Mutations in a nanobody designed against a GCN5-related N-acetyltransferase

The starting design was a 119-residue nanobody (VHH) modelled against a GCN5-related N-acetyltransferase from Bacteroidota.

Target sequence: MIRIQTYRPEYCQGIIDLILPIQQIEFQVPITLEDQPDLLQIPAVYQHGNGNFWVATNAENRVVGTIAFIGFGGNRVALRKMFVAADYRGKTYGLAQKLMDLSLDWCHEKQIESIWLGTIPRLEAAVRFYQKNGFDEVAAENLPLEFPRMPVDTLFFCKTV

Starting nanobody: QVQLQESGGGLVQAGGSLRLSCAASGYTSSIRITGWYRQAPGKEREFVAAIDSDGRLYYADSVKGRFTISRDNAKNTVYLQMNSLKPEDTAVYYCAAMDFGRGYLRYYWGQGTQVTVSS

Predicted starting complex, target first:
Amino acid sequence: MIRIQTYRPEYCQGIIDLILPIQQIEFQVPITLEDQPDLLQIPAVYQHGNGNFWVATNAENRVVGTIAFIGFGGNRVALRKMFVAADYRGKTYGLAQKLMDLSLDWCHEKQIESIWLGTIPRLEAAVRFYQKNGFDEVAAENLPLEFPRMPVDTLFFCKTV
Amino acid sequence: QVQLQESGGGLVQAGGSLRLSCAASGYTSSIRITGWYRQAPGKEREFVAAIDSDGRLYYADSVKGRFTISRDNAKNTVYLQMNSLKPEDTAVYYCAAMDFGRGYLRYYWGQGTQVTVSS
Repeated sequence: MIRIQTYRPEYCQGIIDLILPIQQIEFQVPITLEDQPDLLQIPAVYQHGNGNFWVATNAENRVVGTIAFIGFGGNRVALRKMFVAADYRGKTYGLAQKLMDLSLDWCHEKQIESIWLGTIPRLEAAVRFYQKNGFDEVAAENLPLEFPRMPVDTLFFCKTV
Repeated sequence: QVQLQESGGGLVQAGGSLRLSCAASGYTSSIRITGWYRQAPGKEREFVAAIDSDGRLYYADSVKGRFTISRDNAKNTVYLQMNSLKPEDTAVYYCAAMDFGRGYLRYYWGQGTQVTVSS
């Protein structure tokens, strides 16, 4: 049984244990924990205004999935930290879609008008997932000035909600 | 860019108090969150306290009731008042700021200030 709930401090280490290996080993992105201090202060970064951070846990209370929003003005959010543990991917769990659907429910609740994200092109499964969910590619010069862009990202998407 | 300078660290007896300061300079208008982190020898860096641009305060459970974060906007300075200090509070304390301006999410760190609590 997988439970999805908002972030609480007891999940901090489990989130780090999920995200860093995916970034460093699977995606081969040279990013460290010191490059992401937001993971050490999720309530302040994510859990206010239009933002939030959600965590999926299994029956053993292991963190197996995440999705987050950062508000950046104008009823807009940046989608961040969408990760699913390798053993929890695929049609059996549908976890990525459950996380996305829950985040869209949040958008309706908060009257968020658009979701923006950055990624890298070689993450082809992620790109297809965003397109399936109604995200359209946006040129970098058309990003809102306030969008909190990550330096490694070279491909950008927007979804009107 | 943003530069952060910590001050106020030192040696203090258990039960004592210290006040840390984090002065921000440079282009500070888009800083959304300023906070304090600490790292004890052989341990990972951990969150201590933060204040956001709306004035909301955040504390780690281990310091609630003993530490108080505050801000002086006129001086671009964030303070950490540390009371009832314990030997386990011994660490290098780092100031950090999260800046959402100029098209990139950026994190800035100070160089750290040592706090040593003797028994």

Every structure and binding effect described here was computed, and none was measured. Numbering is sequential along each chain, without an antibody scheme.

The nanobody lay across a largely helical stretch of the target, from E34 to V45, using framework residues Y37, F47 and W109 alongside its three CDR loops. CDR1 and CDR2 also met target H48, while CDR3 reached strand residue I70 and the loop from P148 to P151. Each step modified the template, meaning the best design up to that point.

Step 1. The mutation was M to Y at position 98 in CDR3, where methionine lay against target P37, D38 and V45. Following this change, the nanobody was predicted to bind more weakly, and the template stood. No reliable pose emerged, but a rigid aromatic ring may have been too bulky for this helical surface.

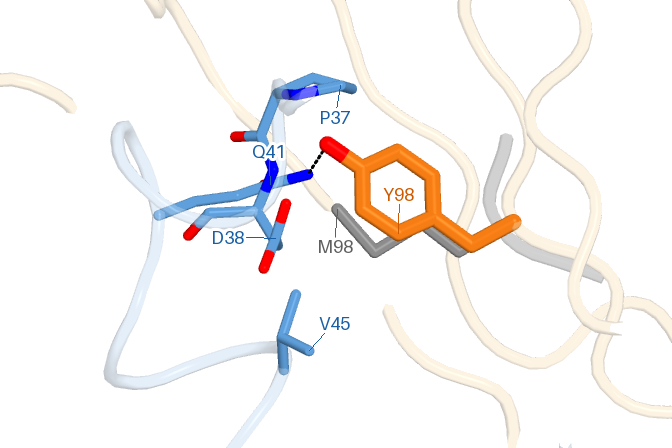
M to Y at position 98, with the old side chain gray, the new one orange, and target P37, D38, Q41 and V45 blue. Here and below, any dashes link polar atoms that lie close in one sampled model; only those that persist from model to model count as bonds in the text.

Step 2. CDR1 received R to Y at position 32 and I to W at position 33. R32 had hydrogen-bonded to target H48 and the G71 backbone, and I33 had touched target A44 and V45. Through these mutations, predicted affinity fell, and neither was kept. The variant could not be placed with confidence. Lost hydrogen bonds or crowding could each have been responsible.

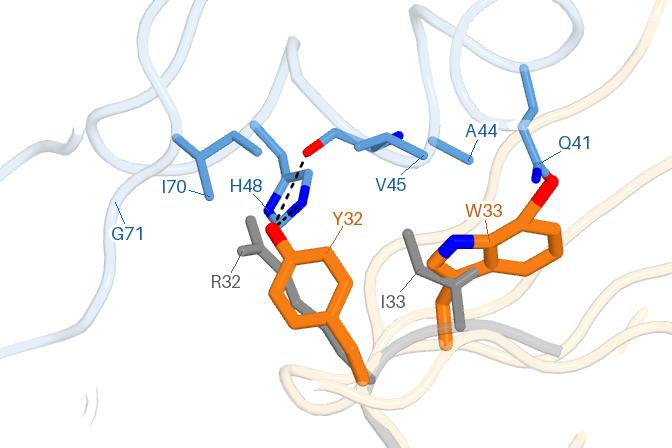
R to Y at position 32 and I to W at position 33, near target A44, V45, H48 and G71.

Step 3. The mutation was L to W at position 105 in CDR3. Leucine had contacted target P148 and M150, with a hydrogen bond between its backbone and that of target R149. Where tryptophan was introduced, predicted affinity was roughly preserved, and the template was unchanged. The indole reached target V45, I70, R80 and P148, and the backbone bond persisted. Losing the M150 contact and the bond from binder R32 to target G71 may have offset the gains.

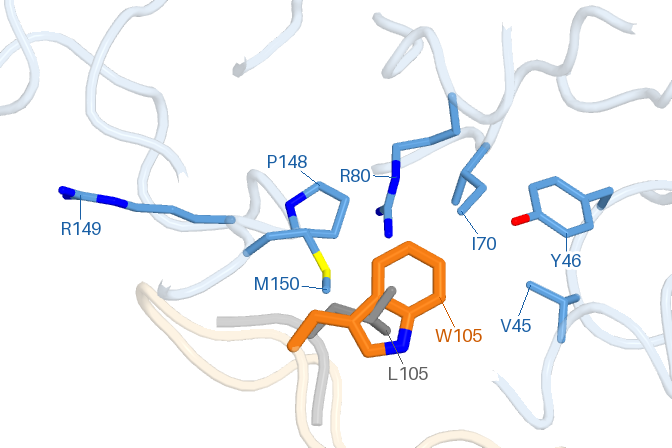
L to W at position 105, among target V45, I70, R80 and P148 to M150.

Step 4. D to N at position 52 in CDR2 was paired with L to M at position 105. D52 had no stable partner, while L105 lay along target P148 to M150. The predicted consequence was strengthened binding, and the variant became the template. N52 touched target H48, and M105 traded target M150 for I70 while keeping P148 and the R149 bond. Binder Y37 and D54 gained hydrogen bonds to the target's P37 backbone and H48, respectively, while binder Y107 left target D35. Charge removal or methionine's flexibility may have helped, but their effects were not separated.

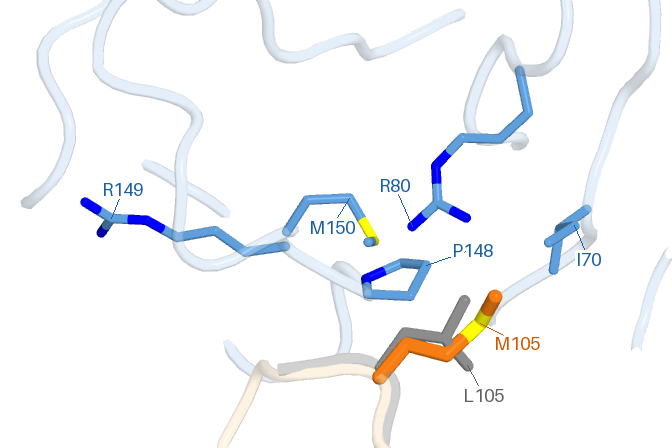
L to M at position 105, among target I70, R80 and P148 to M150.

Step 5. The mutation was Y to W at position 58 in CDR2, where tyrosine rested on target P43 and A44. The upshot was that modelled binding deteriorated, so tyrosine stayed. Tryptophan touched the same residues, but the bonds from binder R32 to target G71 and binder D54 to target H48 disappeared. The larger ring may have displaced the neighbouring loops.

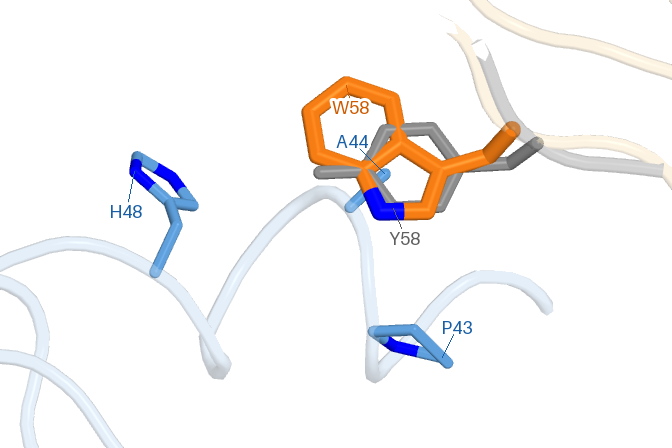
Y to W at position 58, beside target P43, A44 and H48.

Step 6. R to S at position 32 accompanied R to H at position 56 in CDR2. R32 had bonded to the target's G71 backbone, and R56 had leaned on target H48. Following these mutations, the nanobody was predicted to bind far more weakly, and both were discarded. Its pose was uncertain. Serine was probably too short to reach G71, although the change at position 56 could also have contributed.

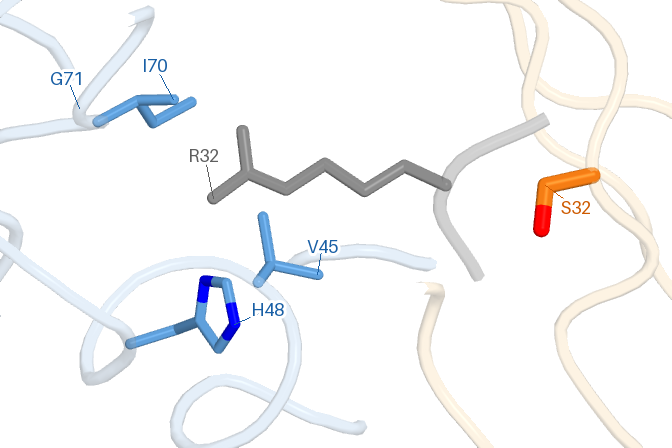
R to S at position 32, superimposed on the template's pose, near target V45, H48, I70 and G71.

Step 7. The mutations were D to S at position 54 in CDR2 and M to I at position 105. D54 had hydrogen-bonded to target H48, and M105 had engaged target I70, P148 and R149. With the nanobody so modified, computed affinity fell sharply, and the template stood. No dependable complex was obtained. Serine may have forfeited the H48 bond, or β-branched isoleucine may have disturbed the backbone pairing with R149.

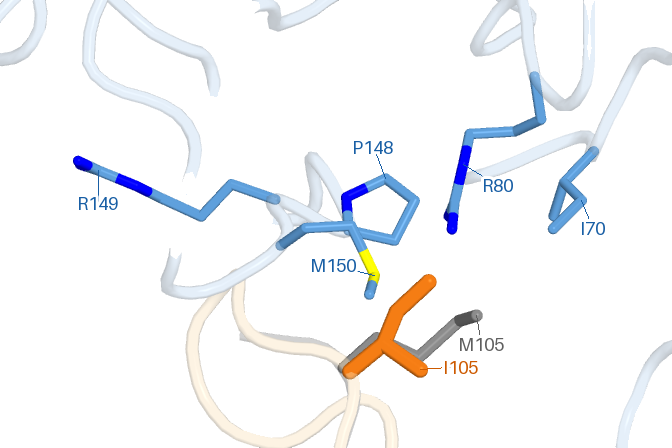
M to I at position 105, among target I70, R80 and P148 to M150.

Step 8. Y to T at position 58 replaced the ring lying over target P43 and A44. Where this mutation was made, predicted affinity slipped, and it was not retained. The binding geometry was unresolved, but threonine presumably offered too little surface to cover the proline and alanine.

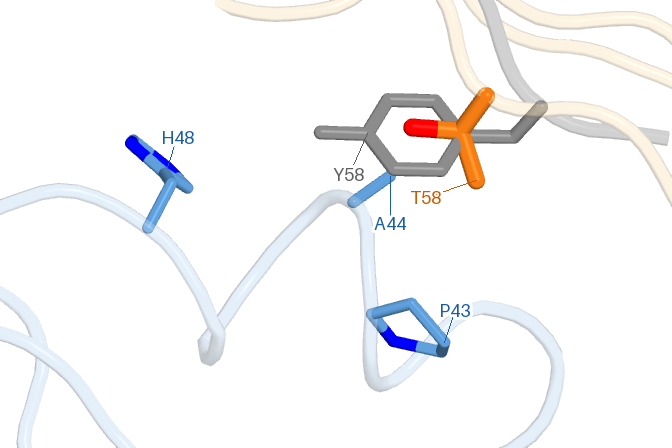
Y to T at position 58, beside target P43, A44 and H48.

Step 9. R to G at position 56 was combined with M to E at position 98. R56 had touched target H48, and M98 had contacted target P37, D38, Q41 and V45. The computed consequence was greatly weakened binding, and neither mutation was kept. There was no trustworthy pose to inspect. A carboxylate near acidic D38 and nonpolar V45 was plausibly unfavourable, and glycine may also have loosened CDR2.

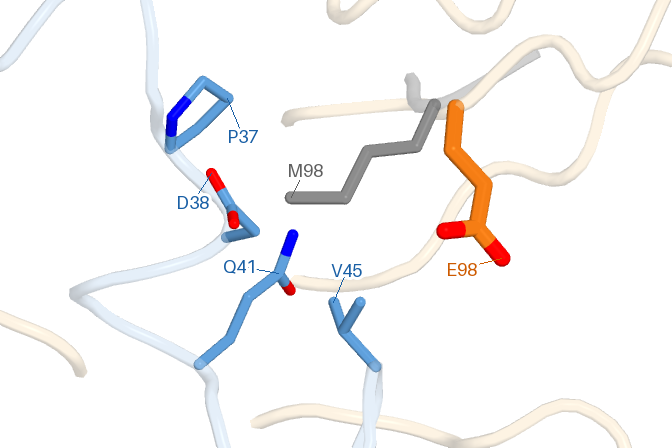
M to E at position 98, near target P37, D38, Q41 and V45.

Step 10. The mutation was Y to W at position 107 in CDR3, where tyrosine sat against target P37 and D38 and hydrogen-bonded to the latter. The result was that predicted binding improved, and W107 entered the template. Tryptophan lost the hydrogen bond but still covered both residues and extended to target V45, while binder Y104 gained contact with target M150. Broader nonpolar packing apparently outweighed the polar interaction.

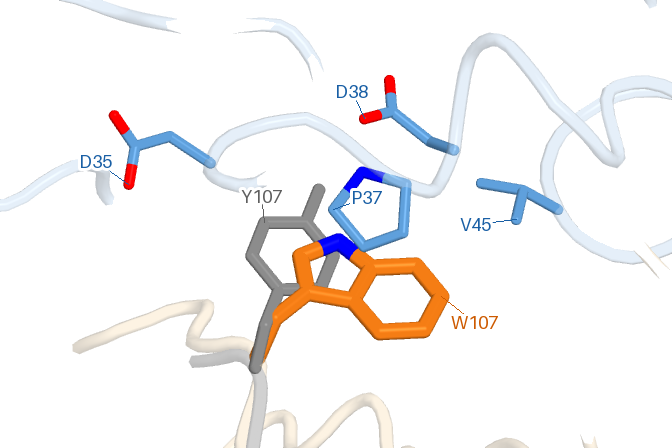
Y to W at position 107, near target D35, P37, D38 and V45.

Step 11. R to N at position 32 came with Y to K at position 58. R32 had bonded to the target's G71 backbone, while Y58 covered target P43 and A44 and by now also hydrogen-bonded to H48. Following these changes, the nanobody was expected to bind much more weakly, and the template remained. No convincing placement was found. Asparagine's shorter reach, loss of the aromatic ring, or both may have been responsible.

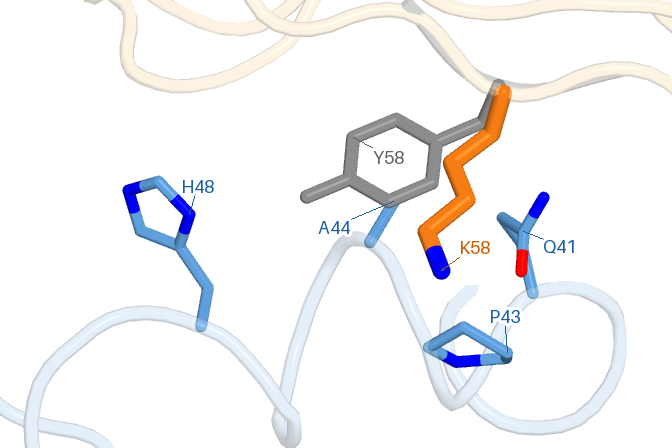
Y to K at position 58, superimposed on the template's pose, near target Q41, P43, A44 and H48.

Step 12. Y to I at position 58 altered the same partner of target P43, A44 and H48. Through this mutation, modelled affinity fell steeply, and tyrosine was retained. Although the pose was undetermined, the result suggested that hydrophobicity alone could not substitute for tyrosine's flat ring and hydroxyl.

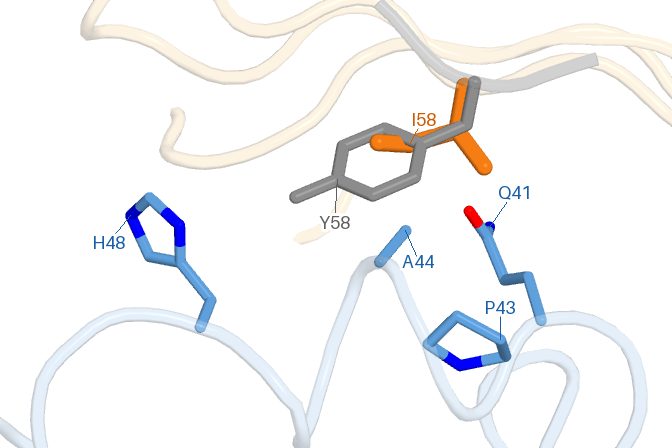
Y to I at position 58, near target Q41, P43, A44 and H48.

Step 13. The mutation was R to G at position 102, a CDR3 site with no persistent target contact. Where glycine replaced arginine, predicted affinity climbed, and the variant became the template. G102 made no lasting contact either, so the contacts did not explain the gain. Glycine may have allowed an easier turn in the loop.

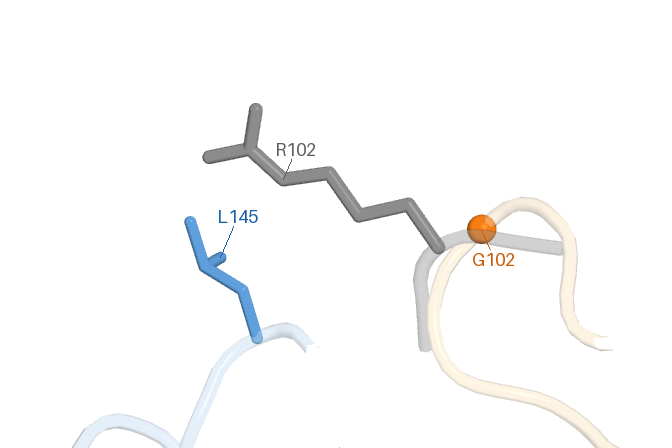
R to G at position 102, shown with target L145.

Step 14. I to V at position 33 was paired with M to L at position 98. I33 had touched target A44 and V45, and M98 by now touched only V45. The predicted consequence was stronger binding, and both mutations were carried forward. V33 kept only A44 and L98 kept V45, while binder N52 lost its contact with target H48 and binder Y58 its hydrogen bond to that residue. The contacts offered no clear explanation, though one or both compact side chains may have fitted the helix better.

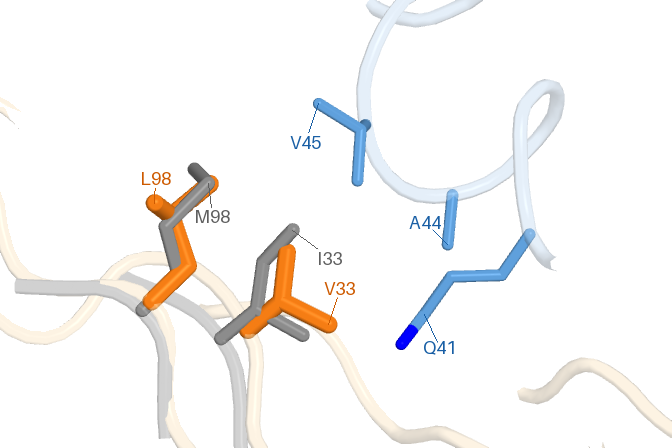
I to V at position 33 and M to L at position 98, near target Q41, A44 and V45.

Step 15. The mutation was G to Y at position 103 in CDR3, where glycine shared a backbone-to-backbone hydrogen bond with target R149. The upshot was that computed binding deteriorated markedly, and glycine stayed. Tyrosine lay against R149 and hydrogen-bonded to it, but the backbone pairing at this position was gone, and binder M105 lost target I70. The loop probably depended on a conformation more accessible to glycine.

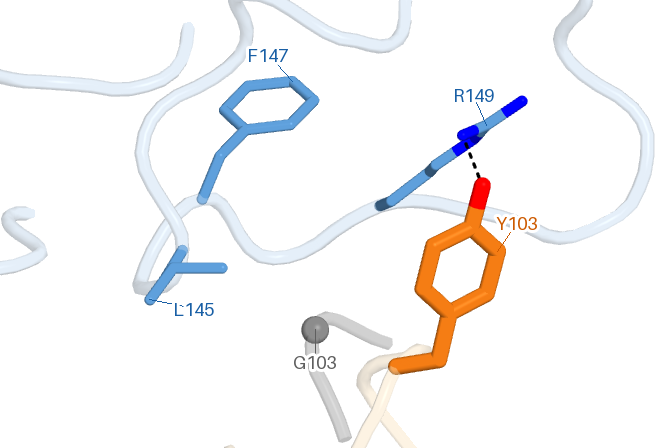
G to Y at position 103, near target L145, F147 and R149.

The best design overall came from step 14 and carried V33, N52, L98, G102, M105 and W107. It was predicted to bind far better than the starting design, with moderate confidence in its modelled interface.

Final nanobody: QVQLQESGGGLVQAGGSLRLSCAASGYTSSIRVTGWYRQAPGKEREFVAAINSDGRLYYADSVKGRFTISRDNAKNTVYLQMNSLKPEDTAVYYCAALDFGGGYMRWYWGQGTQVTVSS

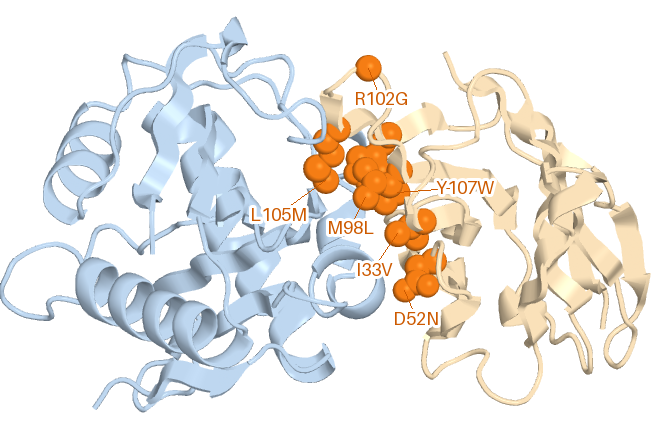
The final complex, with the target pale blue, the nanobody pale orange, and side chains differing from the start as orange spheres.

On the target's helical stretch, the predictions favoured aromatic cover: binder W107 over P37, D38 and V45, and binder Y58 over P43 and A44. Modest aliphatic side chains, V33 and L98, together suited target A44 and V45. Framework residues Y37, F47 and W109 completed this face, with a salt bridge from binder R45 to target E34, although none of these was varied.

Elsewhere, the favoured design held polar links from binder R32 to the target's G71 backbone and from binder D54 to target H48. In CDR3, G103 and M105 paired with the target's R149 backbone, while F100, Y104 and M105 covered target I70 and P148 to P151. Glycine was preferred at position 102.

The predictions disfavoured tyrosine at positions 98 and 103 and every tested replacement of Y58. Replacing R32, D54 or R56, or introducing W33, E98 or I105, also accompanied weaker predicted binding, but these changes were examined only in pairs.